The target is the cell division protein DivIVA from Aneurinibacillus.

Target sequence: MSKKYFTVAEANQLLPMIREEIAALQQIRNEFRQKYLELTTYKKRHVQQAALDTQEEYIFKLESSMEFLEIQAKMHVNNIRNQGAQLKEIEPGLVDFPTIINGEEALLCWREGEEKITHYHGLYDGFAGRKKLE

Starting nanobody (numbered sequentially along the chain): EVQLVESGGGVVQPGGSLRLSCAASGFTFSSYSNSWVRQAPGKGPEWVSWIGIASRLIFYADSVKGRFTISRDNSKNTLYLQMNSLRPEDTALYYCARDLNLLSPDSDDYSSQGTLVTVSS

The two are predicted to dock like this:
């Protein structure tokens, strides 16, 4: 599929969906981090007994649940990317939208907490180099 | 510098086998889940297989189940795709991907350039 270029209005219309996907991603990350801490704490306490069947089953179930979270996260990332948007950061959410400004390719830039898209930057500029739309 | 470099592509007859390798460098390979993706000429990308961060769960697209096997060796920083019983419809550019790291605040997934697999007589 060829690259999609957004108007500001088109990108703003996606923000409710993008906010939902980012919120889900953040929740998944929090759950993943909690399970990761649980796993590393458990392994430290049982380093000499890692071969016990019950310990191996617990570790397997915990690692499997972490990997279910990874699959869910990939689905949410894909939902954003299938719209043509570029997810740059998850926390805080940072999303760029390809656009054309003054005949040149650019990226509309939205950060979580902003009511609407008010900035853009060049293809090789980051968030720090963004400029106001006006 | 993050790099993913594939090898093992080529031309093979129907029913044949190939093993793709994807060598990783510039990041902690064991901290990421990984995917194989393919793109046939004139078609969109297809998610072929995935292996989780601890290698506990594995996903295969229905089109390749029973014929392809994903694996990885963290000591060699390498992801593999063993492809058996190849069919002409498996002809595609195959690339590997480092998926999102849920321990990091950034969206820092990355994919390789790809290696061509052609299945024809």
């Amino acid at each position: 599929m060829s690259k999609k270029y957004f108007t500001v209005a088109e990108a703003n219309q996606l923000l409710p969906m993008i906010r939902e996907e980012i919120a889900a991603l953040q929740q998944i990350r929090n759950e993943f981090r909690q399970k990761y801490l649980e796993l590393t704490t458990y392994k430290k306490r049982h380093v000499q007994q890692a071969a016990l069947d019950t310990q191996e089953e617990y570790i397997f179930k915990l690692e499997s649940s972490m990997e279910f979270l990874e699959i869910q996260a990939k689905m949410h990332v894909n939902n954003i990317r299938n719209q043509g948007a570029q997810l740059k950061e998850i926390e805080p959410g940072l999303v760029d939208f390809p656009t054309i400004i003054n005949g040149e390719e650019a990226l509309l830039c939205w950060r979580e907490g902003e009511e609407k898209i008010t900035h853009y930057h060049g293809l090789y500029d980051g968030f720090a180099g963004r400029k106001k739309l006006e | 510098e993050v790099q993913l470099v594939e090898s093992g592509g080529g031309v093979v007859q129907p029913g044949g086998s190939l093993r793709l390798s994807c060598a990783a460098s510039g990041f902690t390979f064991s901290s990421y889940s990984n995917s194989w993706v393919r793109q046939a000429p004139g078609k969109g990308p297809e998610w072929v297989s995935w292996i989780g961060i601890a290698s506990r769960l594995i996903f295969y697209a229905d089109s390749v189940k029973g014929r392809f096997t994903i694996s990885r060796d963290n000591s060699k920083n390498t992801l593999y795709l063993q492809m058996n019983s190849l069919r002409p419809e498996d002809t595609a550019l195959y690339y590997c991907a480092r998926d999102l790291n849920l321990l990091s605040p950034d969206s820092d997934d990355y994919s390789s350039q790809g290696t061509l697999v052609t299945v024809s007589s």

All structures and binding effects described here were computed rather than measured.

## Variant 1: L57F

Binder Leu57, in CDR2, lay against target Glu67 and Phe68 and hydrogen-bonded to Glu67 through its backbone. With L57F, predicted binding was essentially unchanged, and the starting design remained the running best. Phe57 kept these contacts and reached target Ile71, while binder Ile53 lost its backbone hydrogen bond to target Glu70. The larger ring apparently offered no net advantage.

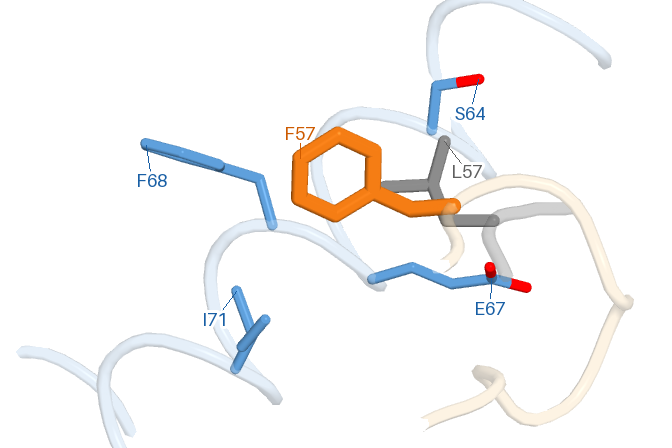
L57F, with the old side chain gray, the new one orange and target Ser64, Glu67, Phe68 and Ile71 blue. Each close-up shows one of several predicted models, with close polar atoms joined by dashes; some don't hold up in repeat predictions, and the text doesn't count them.

## Variant 2: L103P

L103P replaced a CDR3 leucine that rested on Phe32 and Tyr36 of a target helix. The variant underperformed in silico. It could not be placed reliably, but proline may have both shortened the reach toward these aromatic rings and constrained the loop.

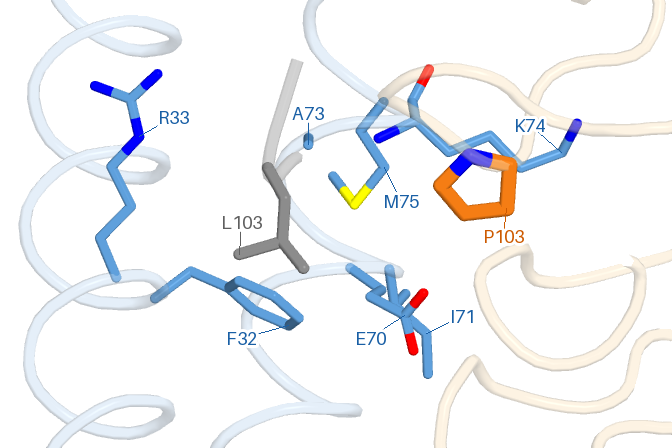
L103P laid onto the earlier design's pose, with target residues including Phe32, Arg33 and Glu70.

## Variant 3: S104G

The backbone of binder Ser104 formed a hydrogen bond with target Arg29. S104G gave a predicted loss. No dependable binding geometry emerged; since glycine can make the same bond, added loop flexibility is a possible cause.

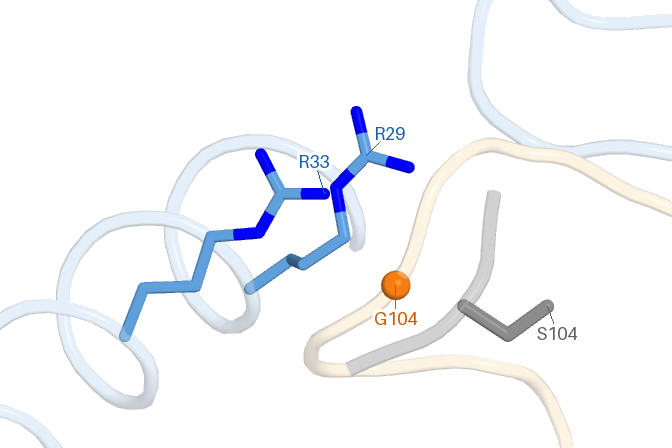
S104G with target Arg29 and Arg33.

## Variant 4: L102V

Binder Leu102 sat among target Arg29, Phe32, Glu70 and Ala73, with a backbone hydrogen bond to Arg29. After L102V, the modelled interaction got weaker. The new contacts were uncertain, but valine is shorter and branches closer to the backbone, so it probably filled this space less well.

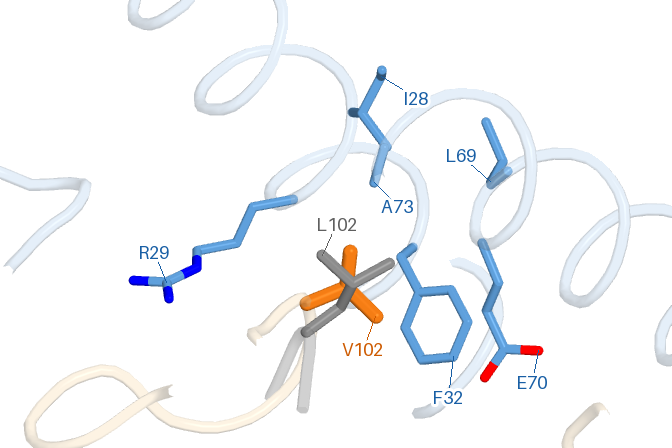
L102V with target residues including Arg29, Phe32, Glu70 and Ala73.

## Variant 5: G52T/D106G

G52T/D106G changed binder Gly52, which grazed target Glu67 and Glu70, and binder Asp106, which lay near the likewise negative target Glu89. Predicted binding was reduced. The model gave no trustworthy arrangement, and the swaps could not be separated: threonine may have crowded the target helix, or glycine may have loosened CDR3.

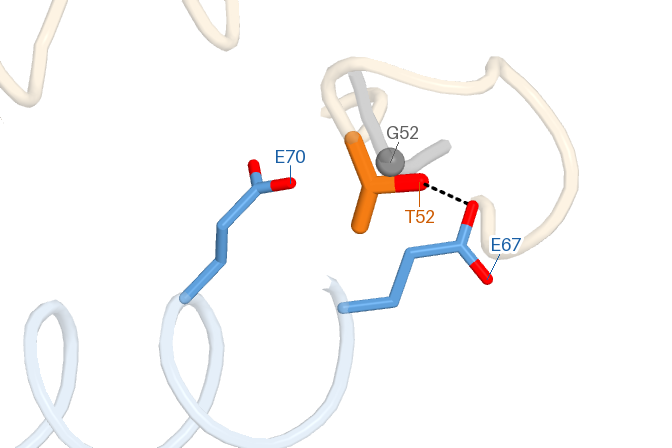
G52T with target Glu67 and Glu70.

## Variant 6: W50Q

Binder Trp50 covered target Glu67, Glu70 and Ile71 on one face of a helix. W50Q was predicted to destabilize the complex. Where the glutamine would sit was unresolved, but it presumably could not replace the broad, flat surface of the indole ring.

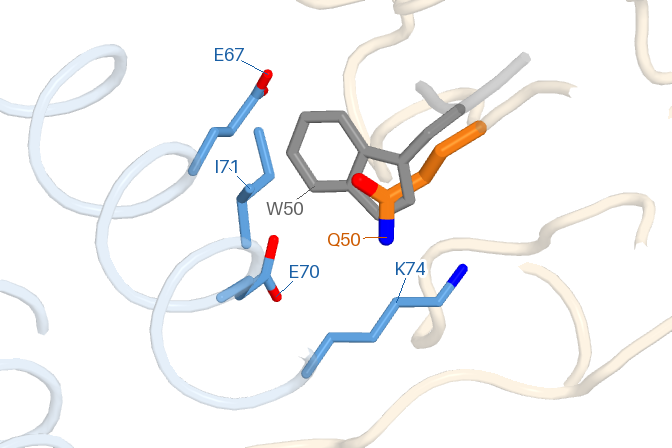
W50Q with target Glu67, Glu70, Ile71 and Lys74.

## Variant 7: S33N

S33N altered a CDR1 serine that hydrogen-bonded to target Glu70. The result was a predicted loss, leaving the starting design as the running best. No reliable pose was obtained; asparagine can also donate hydrogen bonds, so its greater bulk may have been the problem.

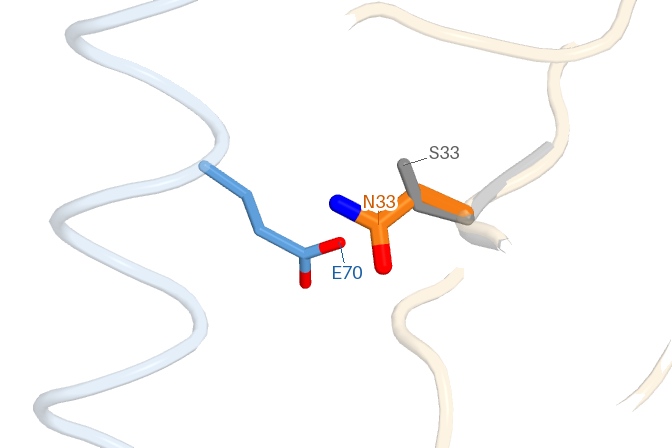
S33N laid onto the earlier design's pose, with target Glu70.

## Variant 8: A54F/L100F

Binder Ala54 touched target Glu63 and made a backbone hydrogen bond to Glu67, while binder Leu100 contacted target Ile90. A54F/L100F produced a large predicted gain and became the running best. Phe54 retained the bond and spread over target Leu39, Glu63, Met66 and Glu67. Phe100 met target Ala73 and Val77 instead of Ile90, and binder Trp47 lost contact with target Lys74. Burial of more nonpolar helical surface probably explained the gain, although neither swap could be credited alone.

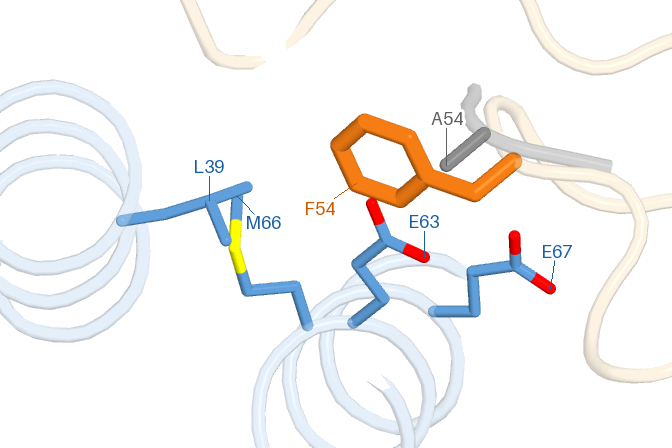
A54F with target Leu39, Glu63, Met66 and Glu67.

## Variant 9: D106K

In the running best, binder Asp106 had no persistent target contact. D106K improved predicted binding and was carried forward. Lys106 only brushed target Lys88, Glu89 and Ile90, but binder Pro105 gained backbone-to-backbone hydrogen bonds with target Ile90 and Glu91, and the backbone of binder Leu103 bonded to target Arg29. A positive charge near Glu89 may have let the loop settle closer.

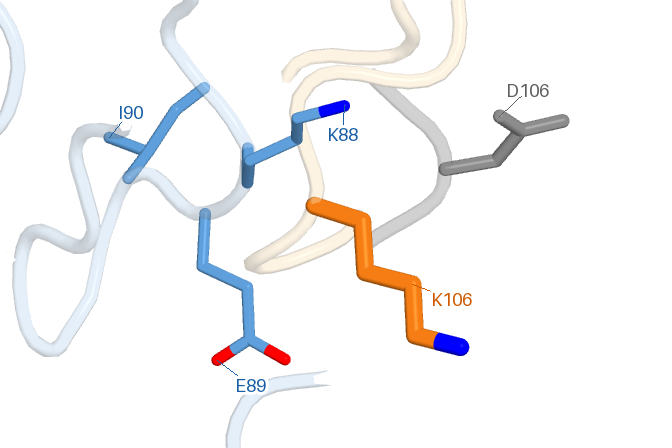
D106K with target Lys88, Glu89 and Ile90.

## Variant 10: S33A

S33A removed the hydroxyl from binder Ser33, a hydrogen-bond partner of target Glu70. Predicted binding stayed about the same, and the swap was not kept. Ala33 made only marginal contact with Glu70. Together with S33N, this suggested that small size mattered more here than the bond.

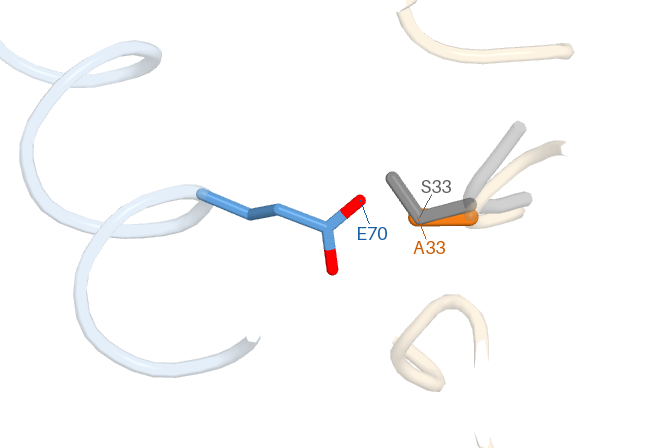
S33A with target Glu70.

## Variant 11: S33A/F54S

S33A/F54S again changed the serine bonded to target Glu70, along with the phenylalanine covering target Leu39, Glu63, Met66 and Glu67. The modelled interaction became far weaker. Ala33 and Ser54 scarcely reached target Glu70 and Glu67, respectively. Binder Ser55 and Arg56 lost their backbone bonds to Glu67, and binder Pro105 its packing against target Glu91. Because S33A alone was neutral, loss of the ring was the likely cause.

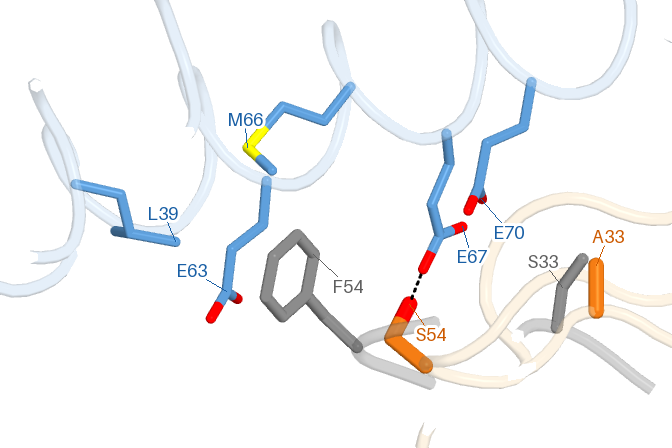
S33A/F54S with target Leu39, Glu63, Met66, Glu67 and Glu70.

## Variant 12: I53S/F54G

Binder Ile53 touched target Phe32 and Glu70 and made backbone bonds to Glu67 and Glu70; the adjacent Phe54 covered the patch around target Leu39 and Met66. I53S/F54G underperformed by a wide margin in silico. Ser53 hydrogen-bonded to Glu70 and Gly54 to Glu67, but packing at both positions vanished, as did the bonds from binder Ser33 to target Glu70 and binder Pro105 to target Glu91. New contacts of binder Trp47 with target Ile71, Lys74 and Met75 apparently could not compensate.

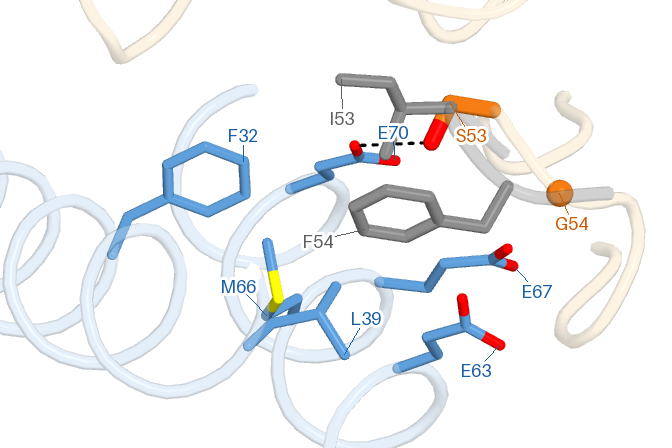
I53S/F54G with target residues including Phe32, Leu39, Met66 and Glu70.

## Variant 13: I53A/P105G

I53A/P105G trimmed the isoleucine beside target Phe32 and Glu70 and replaced binder Pro105, which leaned on target Glu91 and bonded to the backbones of Ile90 and Glu91. There was no clear predicted gain or loss, and the running best stood. Ala53 skimmed target Glu67 and Glu70, and Gly105 kept only the Ile90 bond. Binder Phe100 traded target Ala73 for Ile90, while binder Ser33 and Trp50 lost their Glu70 interactions. Neither replaced side chain seemed essential, pointing to position 54 as the main source of the preceding loss.

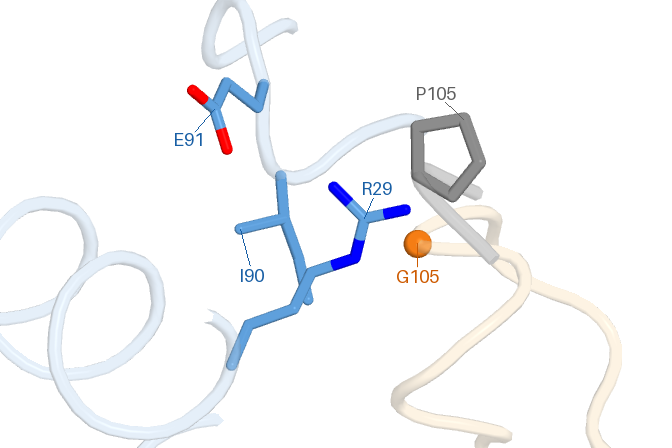
P105G with target Arg29, Ile90 and Glu91.

## Variant 14: S107I

Binder Ser107 lay against Leu87 and Lys88 of a target strand, hydrogen-bonding to their backbones and to target Arg81. S107I was predicted to stabilize the complex and joined the running best. Ile107 kept the backbone bond with Lys88 and nestled against target Leu87, Lys88 and Ile90. Nonpolar contact probably outweighed the loss of serine's other bonds and of the bond between binder Pro105 and target Glu91.

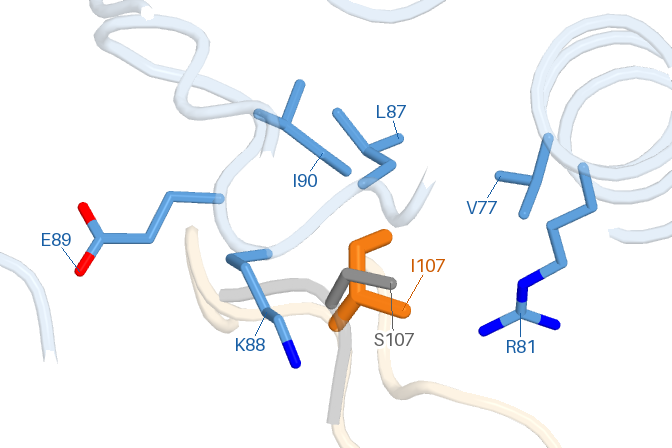
S107I with target residues including Arg81, Leu87, Lys88 and Ile90.

## Variant 15: L57Q/P105G

Binder Leu57 contacted target Glu67 and Phe68, while binder Pro105 now touched target Arg29 and bonded to the Ile90 backbone. L57Q/P105G left predicted binding about level and was not adopted. Gln57 and Gly105 lost the Phe68 and Arg29 contacts but preserved their backbone bonds to Glu67 and Ile90, which may explain the tolerance. Among other shifts, binder Ile107 reached target Val77, and binder Ser104 lost its bond to Arg29.

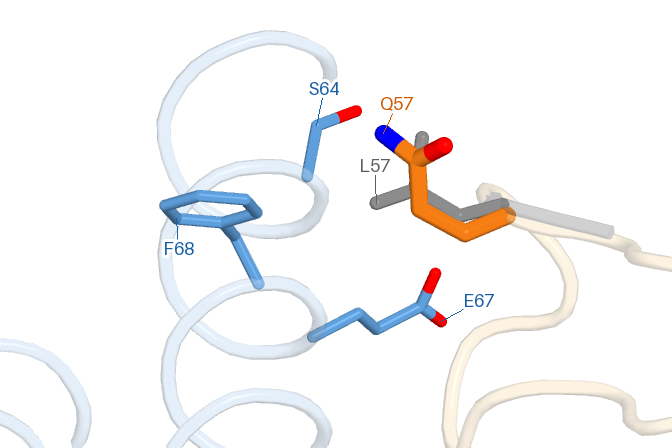
L57Q with target Ser64, Glu67 and Phe68.

## Variant 16: F54G

F54G removed only the ring lying across target Leu39, Glu63, Met66 and Glu67. Predicted binding was greatly reduced. Gly54 retained just the backbone bond to Glu67. Binder Ser33 and Ile53 lost their bonds to target Glu70, binder Trp47 replaced Trp50 against target Lys74, and binder Gln39 touched target Met1. This single swap isolated the importance of Phe54, which probably also steadied its neighbours.

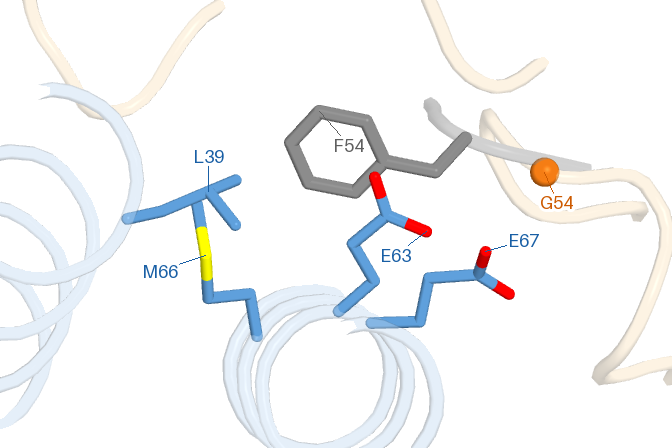
F54G with target Leu39, Glu63, Met66 and Glu67.

## Final design and target preferences

The overall best was variant 14, carrying A54F/L100F/D106K/S107I. It far outperformed the starting design in silico, and its interface was predicted with confidence.

Final sequence: EVQLVESGGGVVQPGGSLRLSCAASGFTFSSYSNSWVRQAPGKGPEWVSWIGIFSRLIFYADSVKGRFTISRDNSKNTLYLQMNSLRPEDTALYYCARDFNLLSPKIDDYSSQGTLVTVSS

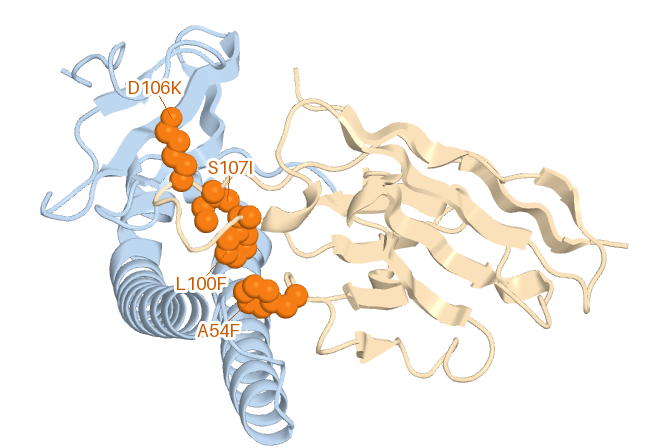
The final complex, with the target pale blue, the binder pale orange and side chains that differ from the start as orange spheres.

The predictions favored large nonpolar side chains against the target helices: most clearly Phe54 on target Leu39 and Met66, but also Trp50 on target Ile71, Leu102 on target Phe32 and Ala73, and Leu103 on target Phe32 and Tyr36. Phe100 fitted this pattern but was never tested alone. Along the target strand, they favored isoleucine at binder position 107 and lysine over aspartate at 106.

Polar contacts completed the modelled interface. The backbones of binder residues 54–57 bonded to target Glu67 and those of 102–104 to target Arg29. Binder Arg56, Asp99 and Asp109, which were never varied, formed salt bridges with target Glu63, Lys74 and Arg81, respectively.

Binder positions 53, 57 and 105 appeared to tolerate some change, and position 33 accepted serine or alanine. The predictions argued against the bulkier asparagine at 33, smaller side chains at 50 or 102, proline at 103, glycine at 104 and, above all, serine or glycine at 54.